Researcher: The target is dynein axonemal light chain 1 from Pancrustacea.

Target sequence: MARSTSIKEALKRWQEEHDGRDPVEAADIQLQFRWPPIEKMDGTLGTLVNCQKLSLSSNMIEKIAGLNGMKNLRILALGRNYIKSLSGIEVVGETLEELWISYNLIDKLKGVESLR

Starting nanobody, numbered sequentially along the chain: EVQLVESGGGVVQPGGSLRLSCAASGSTIADALMAWYRQAPGKQRELVALILADGTTDSADSVKGRFTISRVNAKDTVYLQMNSLRPEDTALYYCYMMKYRGGIIHFYWGQGTLVTVSS

Computed backbone of the complex, before any changes:
Amino acid sequence: MARSTSIKEALKRWQEEHDGRDPVEAADIQLQFRWPPIEKMDGTLGTLVNCQKLSLSSNMIEKIAGLNGMKNLRILALGRNYIKSLSGIEVVGETLEELWISYNLIDKLKGVESLR
Amino acid sequence: EVQLVESGGGVVQPGGSLRLSCAASGSTIADALMAWYRQAPGKQRELVALILADGTTDSADSVKGRFTISRVNAKDTVYLQMNSLRPEDTALYYCYMMKYRGGIIHFYWGQGTLVTVSS
Repeated sequence: MARSTSIKEALKRWQEEHDGRDPVEAADIQLQFRWPPIEKMDGTLGTLVNCQKLSLSSNMIEKIAGLNGMKNLRILALGRNYIKSLSGIEVVGETLEELWISYNLIDKLKGVESLR
Repeated sequence: EVQLVESGGGVVQPGGSLRLSCAASGSTIADALMAWYRQAPGKQRELVALILADGTTDSADSVKGRFTISRVNAKDTVYLQMNSLRPEDTALYYCYMMKYRGGIIHFYWGQGTLVTVSS
């Protein structure tokens, strides 16, 4: 079976692994290496209003999306995915300090458009 | 520690000129995208002008022909020449740097310098 793990499902599993802790209240959320891999970032991420550090490294994500609402995000780790452009990062641009992006498919010139 | 320090803000009459400076310390700027943003009271922060590592520039339509961004990499300094100033240019002006190093994109903001355009 080649089905992916949704963000909603990943957060449900995260909650089970953290003694029922509400992900909305967490400052640090690690969702790397999910099985099946996460393929899509979606708007469920926007509910994570207290999250300062989010890892989605080592999944199969192709597009940065769903970050609207993450008002406190400082560090976003997306290493070892299939991301081709920084489009989608702009909604967290005032708070974001580091984007970990190694081992992706980034074209350097596409980063300029995210500044708008 | 990387720091961006703006200077050159002040009070000026409509039609006047100011030159803003942004000095980077703890990092060189030669390989970085540099920009100026501004934020007026009650408004969202907006891009004013940017300059790429290769010297390519772009500006918001509202300031085209009036504002010029430039860089002097040997001094790790970026400038914004502001001519024909208008009251609507009144804002806190922020220096911005985007720098890629070692698989990580780093985003840096200055603390801002205030520009007030009033008669």

All structures and binding effects here are computational predictions, with no experimental measurements behind them.

What happens in the first trial, with L to V at position 50 and Y to K at position 96 of the binder?

Modeller: The pair is predicted to be harmless but no improvement, so the starting design remains the current lead. In CDR2, L50 grazes target V112, whereas valine rests against target L115. In CDR3, lysine has a weaker hold on that leucine than Y96 does. The effects may cancel.

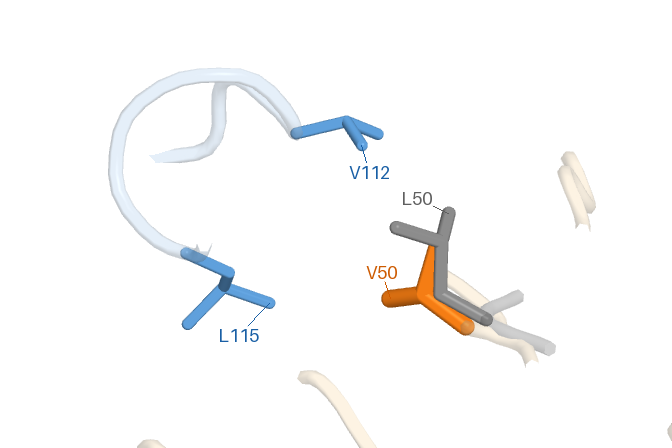
L to V at position 50 near target V112 and L115, with the old side chain gray, the new one orange and target residues blue. Each close-up shows one of several predicted models, with close polar atoms joined by dashes; only those that persist from model to model count as bonds in the text.

Researcher: What about G to N at position 103 with I to Y at position 105?

Modeller: This variant is predicted to bind much more weakly, and cannot be placed reliably. In the current lead, these CDR3 residues run along a target strand. G103 forms backbone hydrogen bonds with target I101 and S102. I105 pairs with the backbone of target L99, its side chain among L86, L99 and I101. Either larger residue might disrupt that pairing.

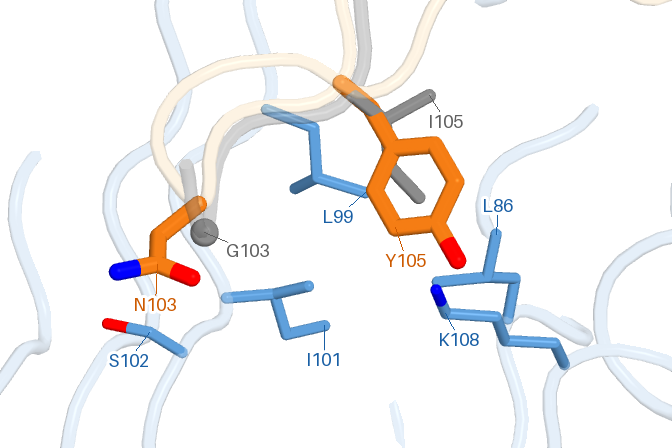
Substitutions at positions 103 and 105, with target L86, L99, I101 and S102.

Researcher: And L to A at position 50 with I to K at position 104?

Modeller: They are predicted to be very harmful, leaving no dependable binding geometry. Binder L50 only skims target V112, but I104 lies across target E98 and W100. Lysine may lose the fit of a branched hydrophobic side chain, which also suits strand conformations.

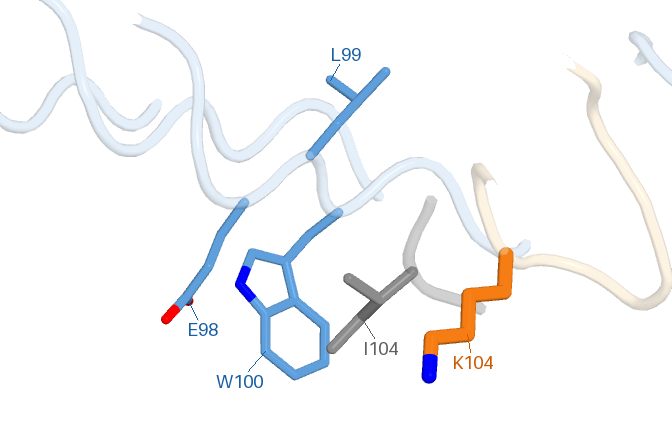
I to K at position 104, with target E98, L99 and W100.

Researcher: How does G to R at position 102 fare with F to L at position 107?

Modeller: Binding is predicted to be far weaker. Arginine adds only a glancing contact with target S102. Binder F107 spans target L96 through L99; leucine keeps L96, E97 and the backbone hydrogen bond to E97, but loses E98 and L99. The ring's breadth probably matters.

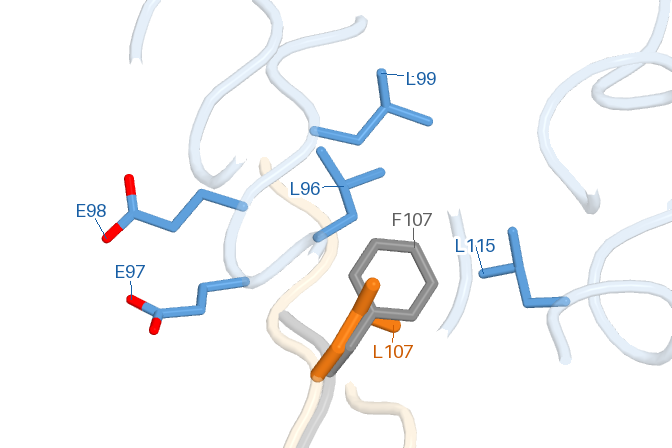
F to L at position 107, with target L96 through L99 and L115.

Researcher: Suppose L to F at position 33 accompanies I to Y at position 105?

Modeller: That is predicted to be strongly harmful, and the binder's placement becomes uncertain. L33, in CDR1, lightly touches target V112 and L115. Both variants with Y105 fare badly, hinting that tyrosine is too bulky for the hydrophobic patch isoleucine occupies, though neither isolates it.

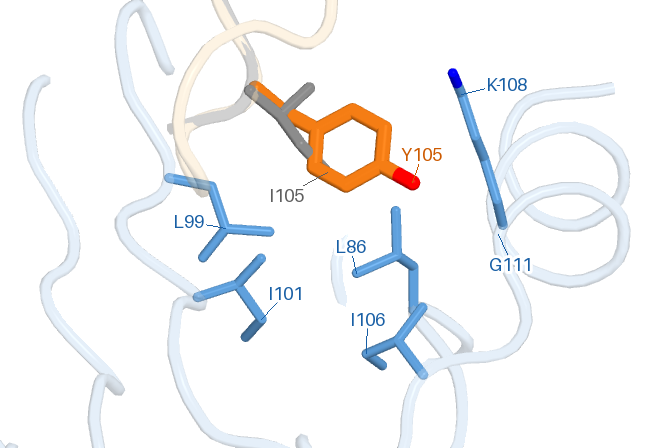
I to Y at position 105, with target L86, L99 and I101.

Researcher: What of Y to F at position 100 with F to T at position 107?

Modeller: Much weaker binding is predicted, with no trustworthy model of the complex. Binder Y100 merely brushes target I101 and loses only a hydroxyl. Small, polar threonine at 107 is the likelier cause, since it could hardly cover what phenylalanine does.

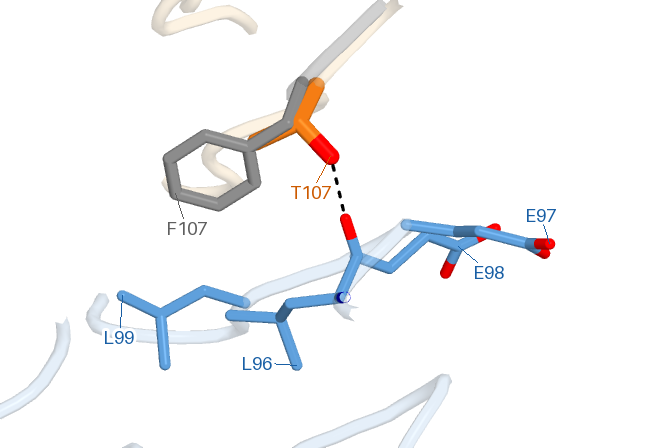
F to T at position 107, with target L96 through L99.

Researcher: And M to R at position 98 with Y to F at position 100?

Modeller: These are predicted to be helpful, and the variant becomes the current lead. In CDR3, M98 has no consistent partner, while arginine forms a salt bridge with target E113. Binder F100 brushes target I101 just as tyrosine does. The charge pair is a plausible source of the gain, though the substitutions are not separated.

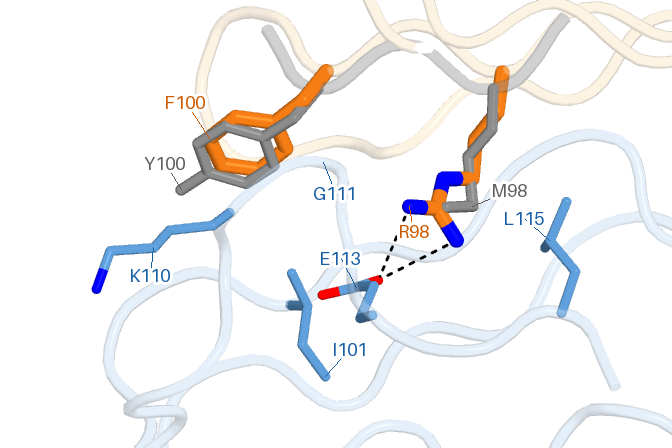
Substitutions at positions 98 and 100, with target I101, E113 and L115.

Researcher: What follows from D to H at position 58 with I to Y at position 104?

Modeller: The design is predicted to bind far more weakly. In CDR2, histidine meets target V112 but gives up the salt bridge between D58 and target R116. Tyrosine at 104 keeps target W100 and loses E98, which binder F107 also stops touching. Both sites could contribute.

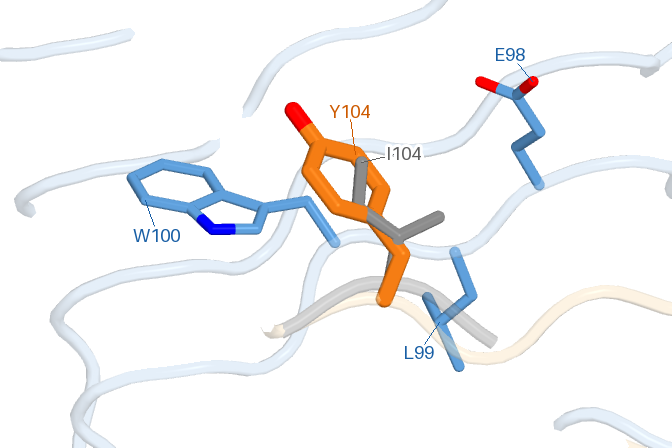
I to Y at position 104, with target E98, L99 and W100.

Researcher: How about T to S at position 56 with G to D at position 103?

Modeller: The predicted effect is very harmful. Neither residue at CDR2 position 56 holds the target consistently. Aspartate at 103 leans on target S102 but loses glycine's backbone bonds to I101 and S102, and the binder shifts. Glycine may allow a backbone shape that aspartate resists.

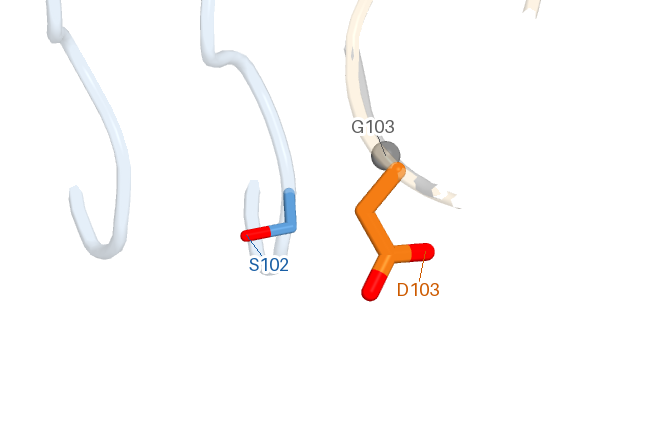
G to D at position 103, beside target S102.

Researcher: What if L to G at position 52 goes with G to D at position 103?

Modeller: This is predicted to bind more weakly. In CDR2, L52 skims target G111 and V112, and glycine skims only V112. Binder D103 keeps the backbone bond to target I101 this time, but touches S102 without hydrogen bonding to it.

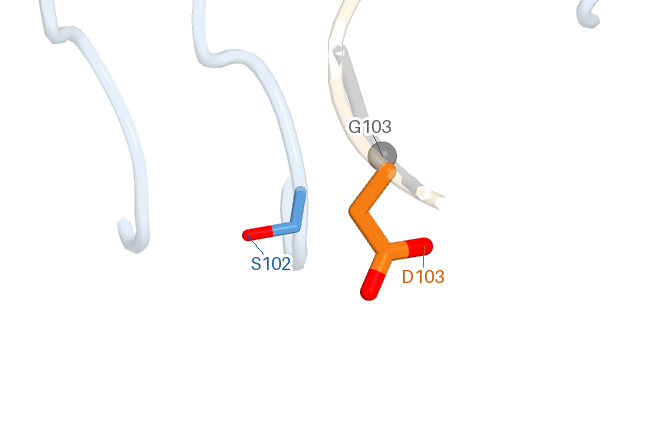
G to D at position 103, with target S102.

Researcher: And L to A at position 50 with G to D at position 103?

Modeller: The combination is predicted to be harmful. Binder A50 sits lightly against target V112 and L115. Framework Y37 gains contact and a hydrogen bond with target L115, and binder D58 reaches V112. Yet D103 again loses the backbone pairing, which seems to outweigh those gains.

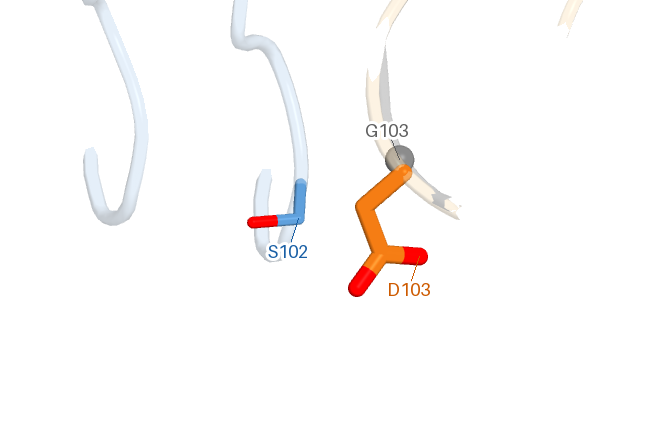
G to D at position 103, next to target S102.

Researcher: What about A to D at position 53 with H to Y at position 106?

Modeller: This variant is predicted to bind more tightly and becomes the current lead. In CDR2, A53 has no regular partner, whereas aspartate forms a salt bridge with target K110. Binder Y106 lies against target E98, as histidine does. Binder Y37 and R98 gain hydrogen bonds to the target's L115 backbone and S114, respectively, and F107 reaches target I89. Charge complementarity probably helps, but either substitution could contribute.

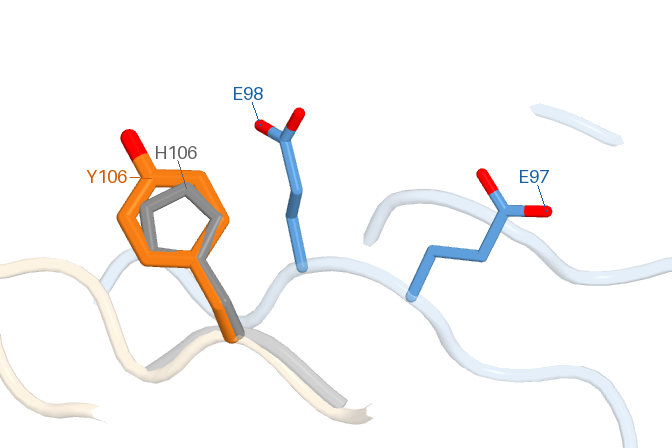
H to Y at position 106, with target E97 and E98.

Researcher: On this background, what do L to G at position 52 and G to D at position 103 do?

Modeller: They are predicted to be severely harmful. Binder L52 now rests against target K110, a contact glycine loses, and D103 forfeits the backbone bonds. Binder Y37 and R98 lose interactions with target L115, and framework R45 loses its salt bridge to target E94, suggesting widespread loosening.

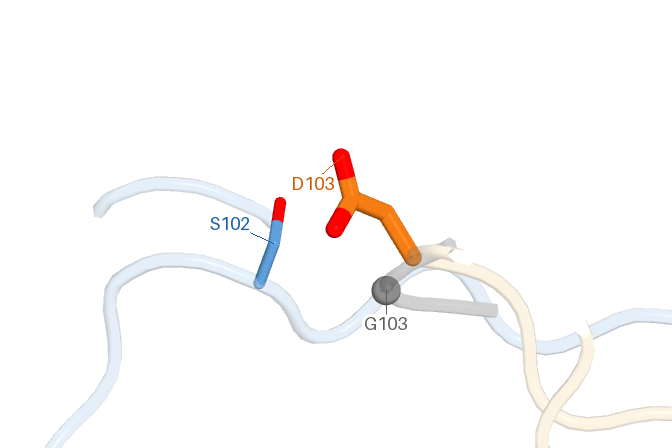
G to D at position 103, alongside target S102.

Researcher: And L to A at position 50 with L to G at position 52?

Modeller: Together they are predicted to be helpful, giving a new current lead. Both small residues touch the target only lightly, around K110 to V112 and L115. However, binder D53 gains a backbone hydrogen bond and close contact with target K110, and binder L33 settles against V112. Removing bulk may let these loops approach more closely, although binder Y37 and Y96 lose interactions with target L115, and I105 with target L86. The result also points to D103 as the liability in the earlier pairings.

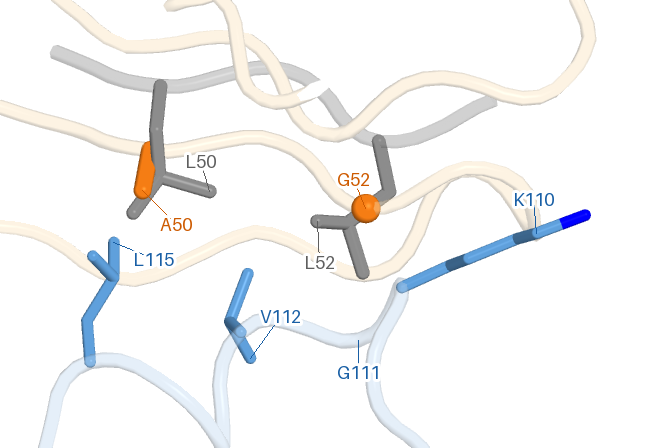
Substitutions at positions 50 and 52, with target K110, G111, V112 and L115.

Researcher: How do T to V at position 57 and Y to I at position 106 compare?

Modeller: They are predicted to be harmless, with no real gain, so the current lead stays. In CDR2, valine drops a faint contact with target V112, and I106 only grazes target E97 and E98. Binder D53 and R98 lose backbone hydrogen bonds to target K110 and S114. New contacts from binder L33, A50 and I105 to target G111, V112 and L109, respectively, may compensate.

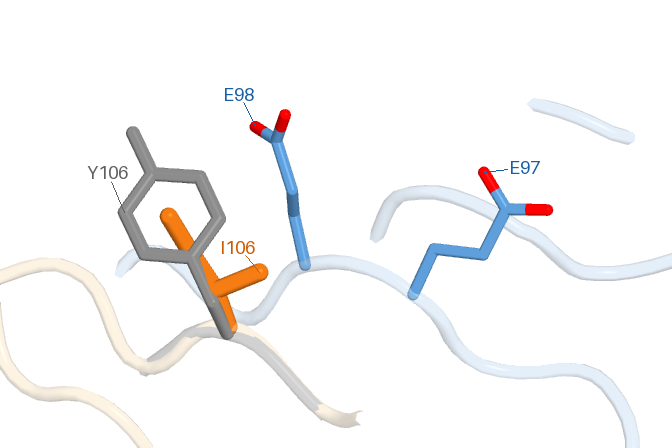
Y to I at position 106, with target E97 and E98.

Researcher: What about Y to F at position 96 with Y to V at position 106?

Modeller: The variant is predicted to bind much more weakly. Binder F96 sits more firmly against target L115, and I105 regains target L86, but V106 leaves target E98 and only skims E97. Binder D53 and R98 lose the same bonds as in the previous trial, so those losses alone do not explain the drop. Valine may be too short.

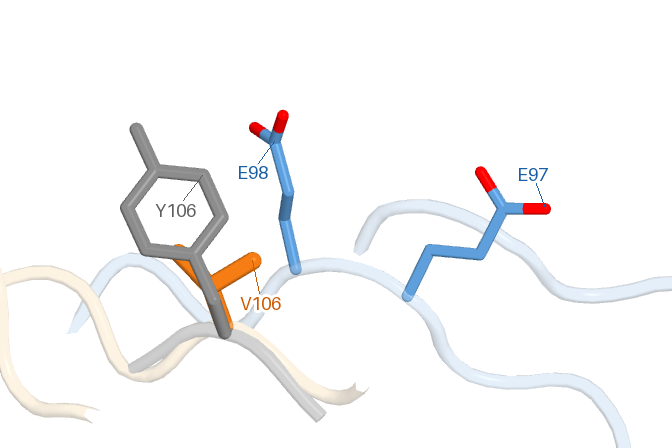
Y to V at position 106, with target E97 and E98.

Researcher: And R to L at position 98 with G to H at position 103?

Modeller: That is predicted to be highly harmful, and no reliable placement emerges. In the current lead, binder R98 hydrogen bonds to the side chain and backbone of target S114 and rests against L115. Leucine's side chain cannot form such bonds, and histidine may disturb the backbone pairing at 103.

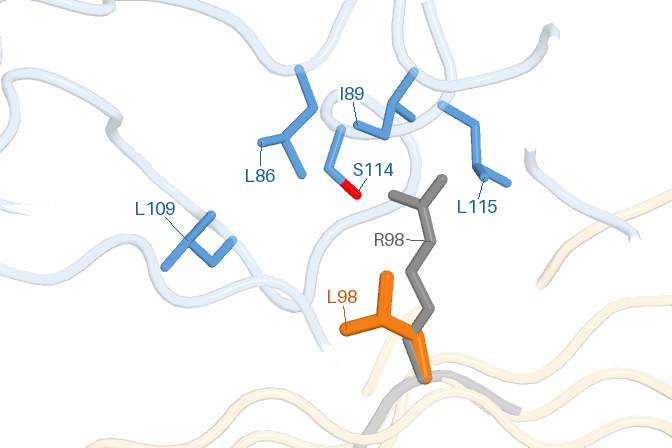
R to L at position 98, laid onto the earlier design's pose, with target S114 and L115.

Researcher: Which design is best overall?

Modeller: The current lead, carrying A50, G52, D53, R98, F100 and Y106. It is predicted to bind much more tightly than the start, with a confidently modelled interface.

Final sequence: EVQLVESGGGVVQPGGSLRLSCAASGSTIADALMAWYRQAPGKQRELVAAIGDDGTTDSADSVKGRFTISRVNAKDTVYLQMNSLRPEDTALYYCYMRKFRGGIIYFYWGQGTLVTVSS

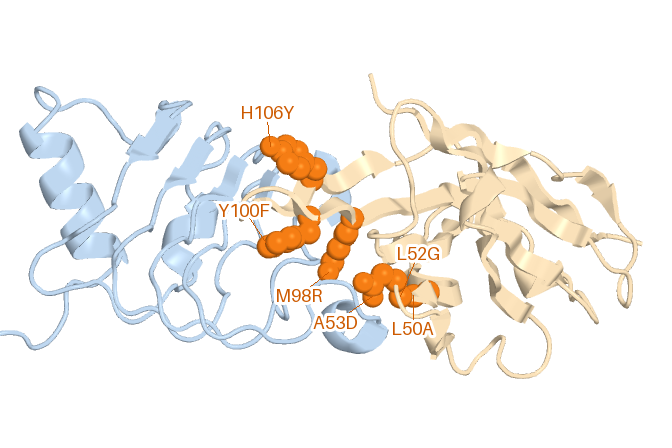
The final complex, with the target pale blue, the binder pale orange and side chains that differ from the start as orange spheres.

Researcher: What does this target want from a binder?

Modeller: The predictions favor a CDR3 that pairs its backbone with target E97 through S102. That means glycine at binder position 103, isoleucines at 104 and 105, and a broad aromatic ring at 107. Position 106 accommodates histidine, tyrosine or isoleucine.

Around that strand, they favor binder R98 for hydrogen bonding to target S114, D53 beside target K110, and the charge pairs of binder D58 with target R116 and binder R45 with target E94. Hydrophobic binder residues L33, L47 and F100 cover target V112, L115 and L109, and small residues suit binder positions 50 and 52 together.

They argue against replacing binder G103, putting lysine or tyrosine at 104 or tyrosine at 105, and shrinking 107. Every substitution comes paired with another, so these individual preferences remain inferences.